# Shaping an antibody interface against a bacterial zinc ribbon protein

The site on this putative zinc ribbon domain-containing protein posed a mixed chemical problem. Phenylalanines and leucines lay among charged side chains, loops and a chain terminus, so an antibody Fv had to cover nonpolar surface while accommodating polar groups that would otherwise bond to water.

Target sequence: MHNNTCLACGMPLNDKSDFGMKNEQGSFCKHCITPDQKVKSCEEIFNGGVQFFMTAIPGTEKNFAERIVRKNMNNLPYWKKNKSLCLKGAIATDKEFQEILSKLG

Starting design: VH: EVQLVQSGAEVKKPGESLKISCKGSGYIFEDDRIGWVRQMPGKGLEWMGIILIDLDYKRYSPSFQGQVTISADKSITTAYLQWSSLKASDTAMYYCARSTGPNPTSVLHWGQGTLVTVSS VL: DIVMTQTPLSSPVTLGQPASISCRSSQSSVNGFVKIRFYWLQQRPGQPPRLLIYETSNRASGVPDRFSGSGAGTDFTLKISRVEAEDVGVYYCMQYYVQRFTFGGGTKVEIK

Folding the sequences together gives this model.
């Protein structure tokens, strides 16, 4: 079964309440969309992701969370097409990313 | 076929140490997640903590952080729960519960329980 | 902290009649890669808990179809369409999120 995920943050879209917008590029979750149905800024989505990892996995350092989010967002279709300076910087390794996903599951 | 077999009942005195075990058998996934649950006599279920065995990553309920140690030996797919100094209030049934993979969407297997009695 | 509020605490039921158990989670939404997952457990007298319902509405293997789960948001329900003697025990709702299990207080189902 293919995975339906938000193009901007990678959140799974398994429930009607998860969706915020659909356009010719694909689907976006409600947390990545402004009230007037535009994709939030890179900085807003990035900072939300950093806060998510630090909150969900206590003890996660900010610098590490930032590297995880950069790896995630840089690999998403929306940010591959819409390059942003907010995602410039060190990224997590594949091993680090897989381990963090394991700790979430 | 999957089974979780816990170590036998224990009768202990306050101040003594104890380590109980939970061994998986049958088909074992490398991504095993073993949680520990306390049930005091006549009471409900309380989550104590979990270990992701492959990563040796532990997470404790705030109520149990610093009170117990969760560990595992991957080579024999066994998880452990241990106390350095038992109290009478530790008298309870202790269960281990298993889920598989990073997305535990379908199955929880429960051990048979280990009764721990702590009295003078 | 997440709180799971389960009602009723006790459900005495005449054999063959339905029973309904409710559970409410204090946690309604999440941000990020994982979703909250919801479960029902049964603990018969003198036995370990066993899984009845996973992910809100899916019956675990070997669970009779008289058991059904439903729910949305923070409100979840377990129904037993026709209670049998073997259904006596304590039922727990359980929430799983980011390596944390949270249990409801339990509902004792008994035959009156």
């Amino acid at each position: 079964m293919h995975n339906n995920t938000c193009l901007a943050c990678g959140m799974p879209l398994n429930d009607k309440s998860d969706f915020g917008m659909k356009n010719e590029q694909g689907s976006f979750c409600k947390h990545c969309i402004t009230p007037d149905q535009k994709v939030k800024s890179c900085e807003e989505i990035f900072n939300g992701g950093v806060q998510f990892f630090m909150t969900a996995i206590p003890g996660t350092e900010k610098n590490f969370a930032e590297r995880i989010v950069r790896k995630n967002m840089n690999n998403l279709p929306y940010w591959k097409k819409n390059k942003s300076l907010c995602l410039k910087g060190a990224i997590a390794t594949d091993k680090e990313f897989q381990e963090i996903l394991s700790k979430l599951g | 076929e999957v089974q979780l077999v816990q170590s036998g009942a224990e009768v202990k005195k306050p101040g003594e140490s104890l380590k109980i075990s939970c061994k998986g058998s049958g088909y074992i996934f490398e991504d095993d997640r073993i949680g520990w649950v306390r049930q005091m006599p006549g009471k409900g279920l309380e989550w104590m903590g979990i270990i992701l065995i492959d990563l040796d990553y532990k997470r404790y309920s705030p109520s149990f952080q610093g009170q117990v140690t969760i560990s595992a030996d991957k080579s024999i797919t066994t998880a452990y729960l241990q106390w350095s100094s038992l109290k009478a209030s530790d008298t309870a049934m202790y269960y281990c519960a298993r889920s598989t993979g990073p997305n535990p969407t379908s199955v929880l297997h429960w051990g048979q329980g280990t009764l721990v009695t702590v009295s003078s | 902290d997440i709180v799971m509020t389960q009602t009723p605490l006790s459900s005495p039921v005449t054999l063959g009649q339905p029973a309904s158990i409710s559970c409410r989670s204090s946690q309604s939404s999440v941000n990020g890669f994982v979703k909250i997952r919801f479960y029902w457990l049964q603990q018969r007298p003198g036995q370990p808990p066993r899984l009845l319902i996973y992910e809100t509405s899916n019956r675990a293997s070997g669970v009779p179809d008289r058991f059904s789960g439903s729910g949305a948001g923070t409100d979840f329900t377990l129904k037993i369409s026709r209670v049998e003697a073997e259904d006596v025990g304590v039922y727990y709702c359980m929430q799983y999120y980011v390596q944390r299990f949270t249990f409801g207080g339990g509902t004792k189902v008994e035959i009156k």

Each round mutated the incumbent, the best design up to that point. All structures and outcomes were computational predictions, evaluated at the interface rather than measured. Binder residues are marked HC (heavy chain) or LC (light chain), and numbering is sequential along each chain.

## The light-chain loops

Round 1 changed LC K to D at position 35 and LC Q to L at position 99, and was predicted to be neutral. In CDR-L1, a salt bridge to target D18 became an encounter between like charges. In CDR-L3, hydrogen bonds to the backbone of target S102, K103 and G105 disappeared, leaving packing against the latter two. These losses did not explain the neutral result, and the starting design was retained.

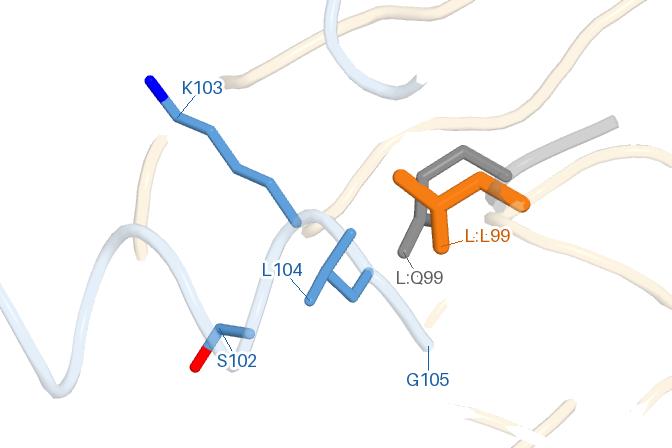
LC Q to L at position 99, with the old side chain gray, the new one orange and target S102 through G105 blue. Each close-up shows one of several predicted models, with close polar atoms joined by dashes; the discussion ignores those that don't recur across predictions.

Round 2 combined HC S to K at position 99 with LC F to Y at position 33, and computed binding went up. The tyrosine stayed against target F52 and F53 and exchanged L104 for G49, while the CDR-H3 lysine only grazed target G105. Both mutations were carried forward, although their contributions could not be separated.

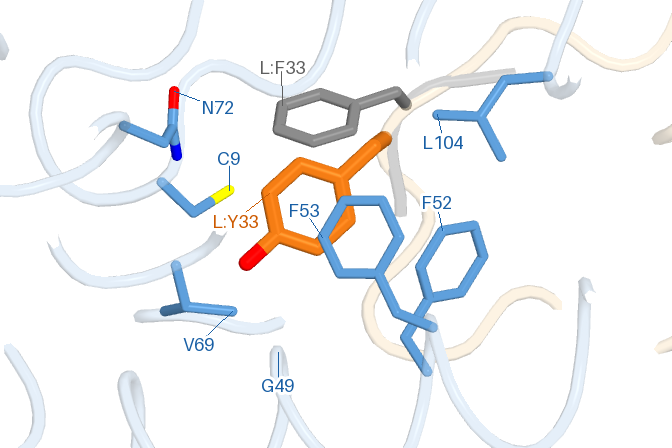
LC F to Y at position 33, among target G49, F52, F53 and L104.

In round 3, LC R to K at position 37 and LC Q to S at position 99 were favored by the calculation and entered the incumbent. Neither residue at LC position 37 made a lasting contact. The serine preserved a hydrogen bond to the backbone of target K103, suggesting that a short polar group sufficed, and LC K35 recovered a salt bridge to target D18 lost in round 2.

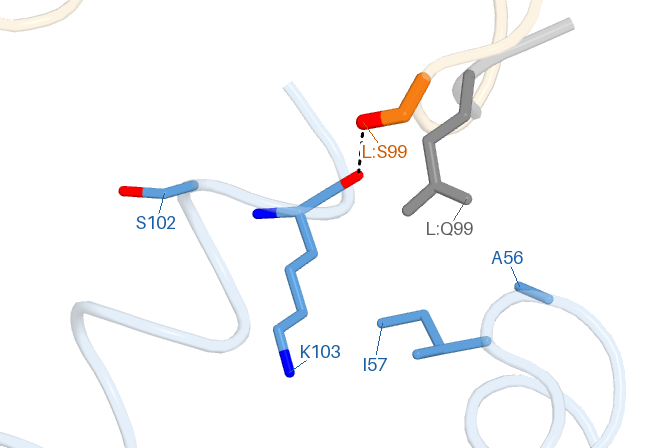
LC Q to S at position 99, near target A56, I57, S102 and K103.

## Around the target's terminal helix

Round 4 paired HC R to V at position 33 with LC Y to F at position 96, a combination expected to hurt. The phenylalanine rested on target G105 as the tyrosine had, but the valine could not replace the CDR-H1 arginine's hydrogen bond to the backbone of target S102. That loss seemed the likelier cause.

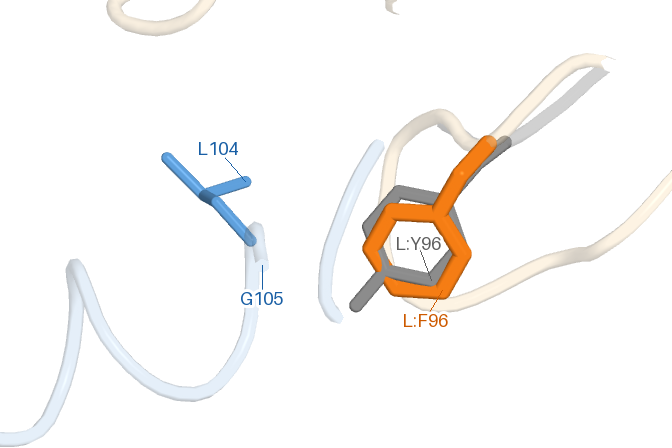
LC Y to F at position 96, beside target L104 and G105.

With HC L to R at position 55 and LC Y to K at position 96, round 5 lowered computed binding. The arginine hydrogen-bonded to target S102 and the lysine to the backbone of target G105, but packing on K103 and G105 was lost. The new bonds may not have repaid that loss and the cost of desolvating two charges.

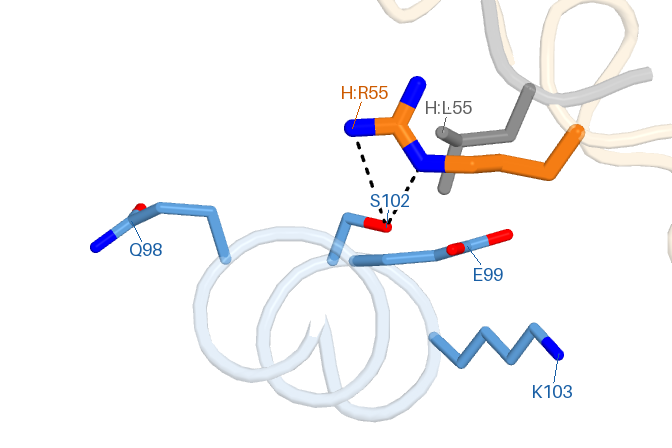
HC L to R at position 55, with target Q98, E99, S102 and K103.

Round 6, HC R to S at position 59 with LC N to D at position 31, was predicted to be deleterious. The CDR-H2 arginine had hydrogen-bonded to the backbone of target A56 and lain against P58, whereas serine held neither. LC position 31 merely brushed target F52 in both designs, so the lost reach of the arginine was the more plausible explanation.

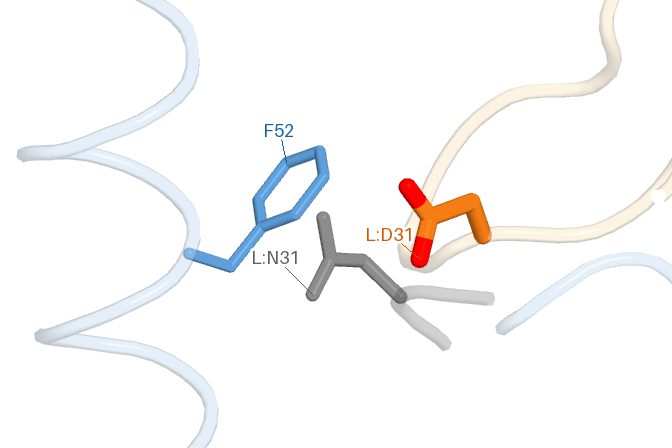
LC N to D at position 31, next to target F52.

Round 7 introduced HC L to H at position 55 and LC S to E at position 99, and computed binding fell sharply. The old residues had packed on target E99 and K103 and bonded to the K103 backbone, respectively. The variant could not be placed reliably, so its contacts were unknown.

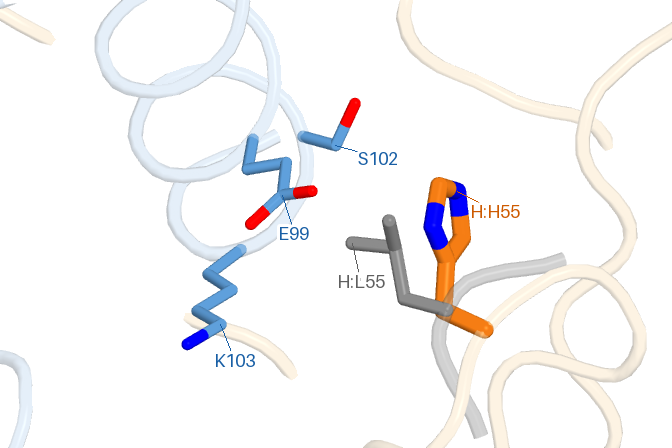
HC L to H at position 55, overlaid on the earlier design's pose, with target E99, S102 and K103.

In round 8, HC L to D at position 55 and LC G to M at position 32 were disfavored. The methionine reached target C9, H31 and G48, while the aspartate traded packing on target E99 and K103 for a hydrogen bond to S102. All three polar replacements of HC L55 had accompanied a decline, suggesting a preference for nonpolar contact, though none was tested alone.

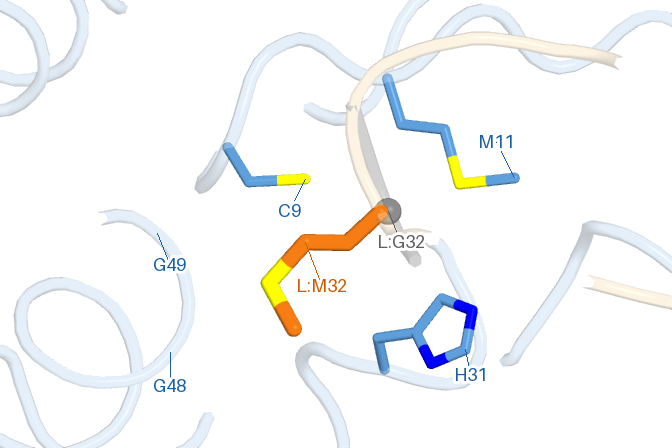
LC G to M at position 32, with target C9, M11, H31 and G48.

## The charged flanks

Round 9 changed HC Y to W at position 57 and LC K to N at position 35, leaving computed binding about level. Tryptophan maintained aromatic packing on target K103. Asparagine gave up salt bridges to target D15 and D18 but hydrogen-bonded to the backbone of P12, perhaps in compensation. The round 3 design remained the incumbent.

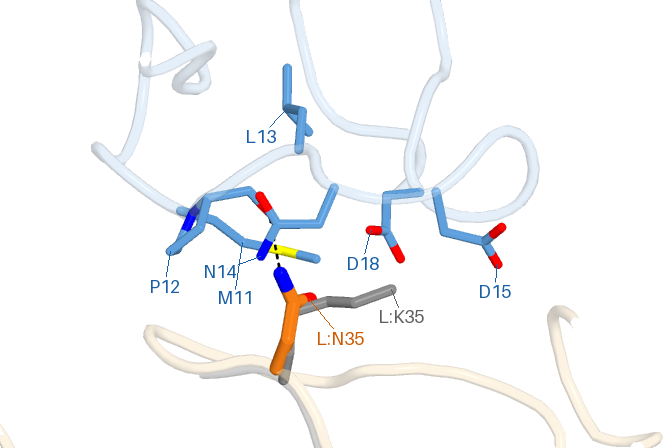
LC K to N at position 35, near target P12, D15 and D18.

At the same sites, round 10 tried HC Y to E at position 57 and LC K to F at position 35, which the calculation strongly disfavored. No dependable binding geometry emerged. Since LC position 35 had already tolerated losing its positive charge, suspicion fell on removal of the ring lying against target K103, although the phenylalanine could also have contributed.

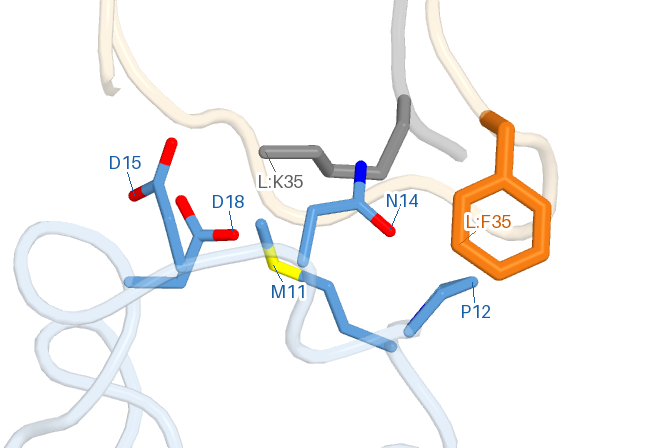
LC K to F at position 35, near target P12, N14, D15 and D18.

Round 11 joined HC Y to M at position 57 with HC R to K at position 59 and was expected to hurt considerably. The modelled complex was too uncertain to interpret. Chemically, methionine lacked the flat face that had met target K103, and lysine lacked the guanidinium group of the arginine that had bonded to target A56.

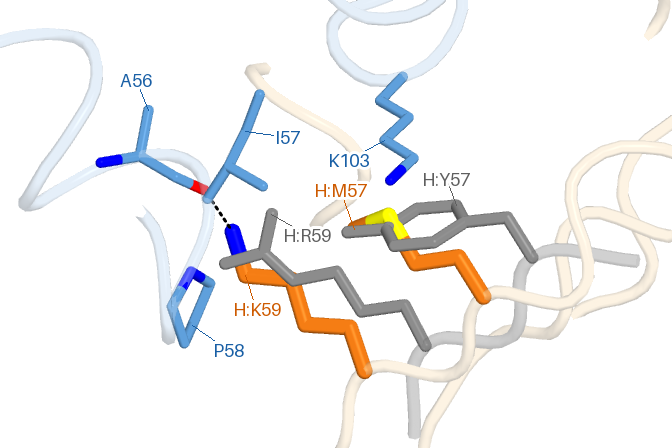
HC Y to M at position 57 and R to K at position 59, with target A56, I57, P58 and K103.

## The hydrophobic patch

In round 12, HC L to V at position 52 and LC V to E at position 98 sent computed binding down. The shorter valine lost contact with target K103. The glutamate kept a main-chain hydrogen bond with target L104 but no longer packed against it, plausibly because a carboxylate suited that nonpolar neighbour poorly.

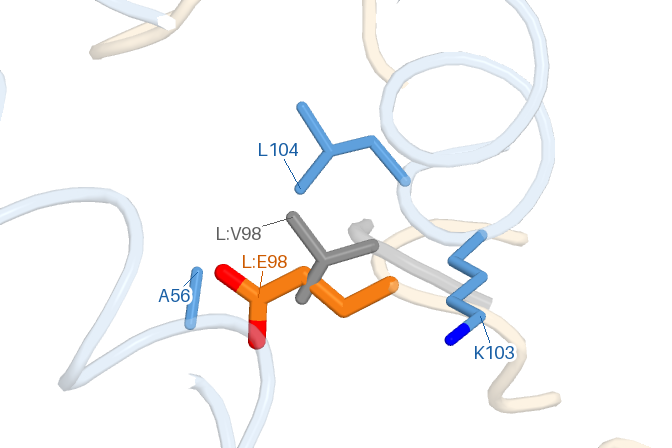
LC V to E at position 98, beside target A56, K103 and L104.

Round 13 brought LC Y to T at position 33 and LC S to E at position 99, and was predicted to be strongly deleterious. The variant's orientation was unresolved. Threonine was probably too small to replace a ring spanning target G49, F52, F53 and N72, but LC E99 had also featured in the steep decline of round 7.

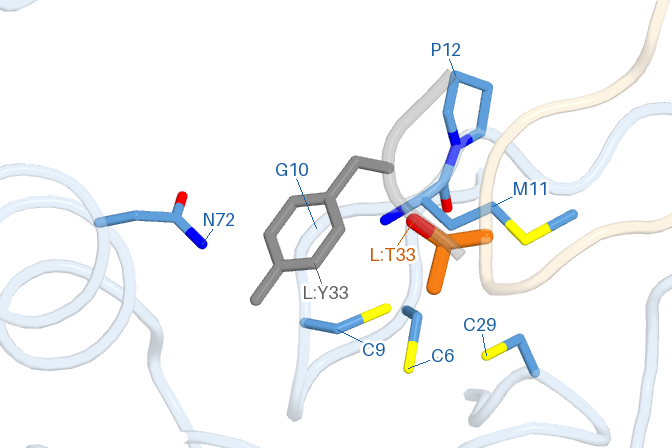
LC Y to T at position 33, overlaid on the earlier design's pose, with target C9, M11, P12 and N72.

For round 14, LC Y to W at position 33 and LC K to R at position 35 made little predicted difference and were not retained. The tryptophan kept target F52 and N72, left G49 and F53, and reached G10, M11, P12 and L101. This wider coverage may have offset the arginine's failure to maintain the lysine's salt bridges.

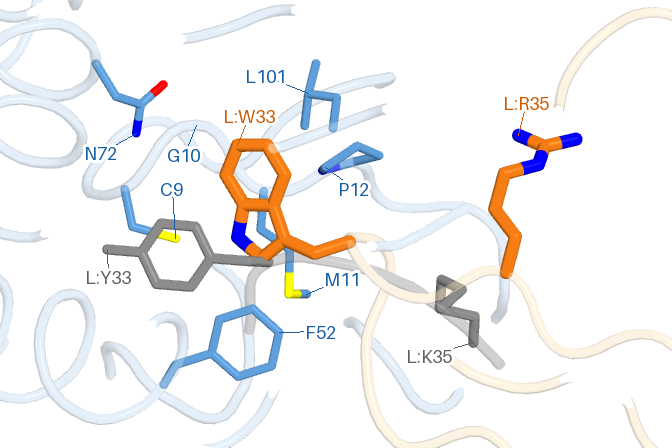
LC Y to W at position 33 and K to R at position 35, with target M11, P12, F52, N72 and L101.

Round 15 changed LC G to P at position 32 and LC V to G at position 98, and computed binding rose sharply. Where glycine had only skimmed target M11, proline packed on C9, G10 and M11. LC G98 lost the valine's packing but kept its main-chain bond to target L104. The binder shifted, bringing LC Y33 onto target F97 and L101 and LC V30 onto target P12. Proline may have stiffened CDR-L1 while glycine made room for the movement, but neither was tested alone. This design became the incumbent.

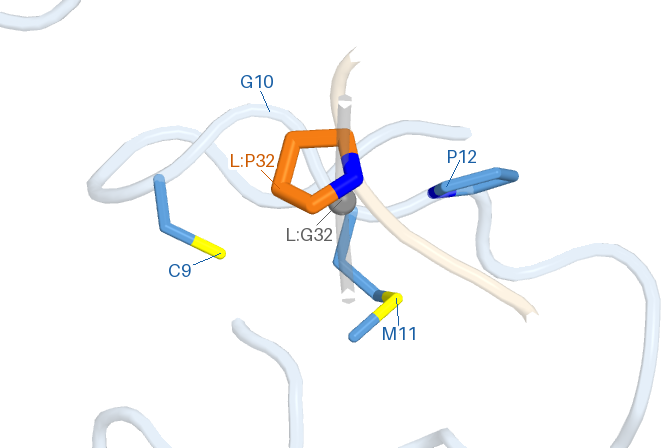
LC G to P at position 32, with the old binder overlaid on the new pose, beside target C9 through P12.

Round 16 combined LC Y to L at position 33 with LC Y to W at position 97 and was heavily disfavored by the calculation. The leucine lost target F52, N72 and F97, and neighbouring CDR-L1 residues also shed contacts. The tryptophan added target F52 and A56, apparently without making up the deficit.

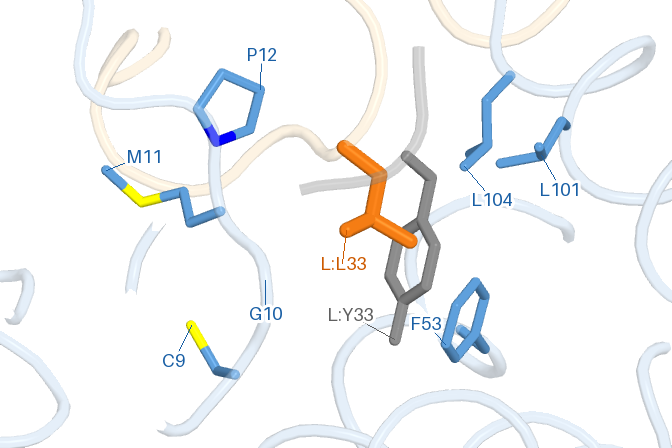
LC Y to L at position 33, among target M11, F53, L101 and L104.

## The interface as a whole

The round 15 design was the best overall, with far better predicted binding than the start. Its acquired residues were HC K99 and LC P32, Y33, K37, G98 and S99.

Final design: VH: EVQLVQSGAEVKKPGESLKISCKGSGYIFEDDRIGWVRQMPGKGLEWMGIILIDLDYKRYSPSFQGQVTISADKSITTAYLQWSSLKASDTAMYYCARKTGPNPTSVLHWGQGTLVTVSS VL: DIVMTQTPLSSPVTLGQPASISCRSSQSSVNPYVKIKFYWLQQRPGQPPRLLIYETSNRASGVPDRFSGSGAGTDFTLKISRVEAEDVGVYYCMQYYGSRFTFGGGTKVEIK

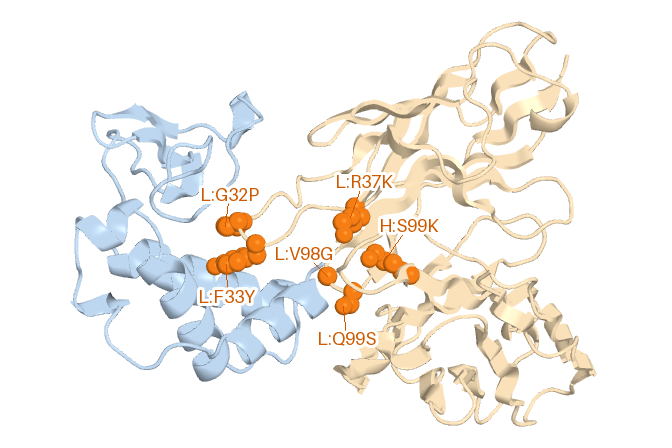
The final complex, with the target pale blue, the binder pale orange and side chains differing from the start as orange spheres.

Although paired mutations made each preference an inference, the predictions favored a large aromatic at LC position 33, covering the patch around target F52, and proline at LC position 32 together with glycine at LC position 98. Small residues in CDR-L3 bonded to the backbone of target K103 and L104. On the heavy chain, the calculation preferred leucines at positions 52 and 55 and an aromatic at 57 around target K103, with arginines at HC positions 33 and 59 reaching the backbone of target S102 and A56.

LC position 35 appeared more permissive, despite its salt bridges. The predictions argued against glutamate at LC position 98 or 99, polar residues at HC position 55, shortening either arginine, and removing the ring at LC position 33 or HC position 57. Overall, they favored close nonpolar packing and hydrogen bonds to the target's backbone over additional charges in the contact surface.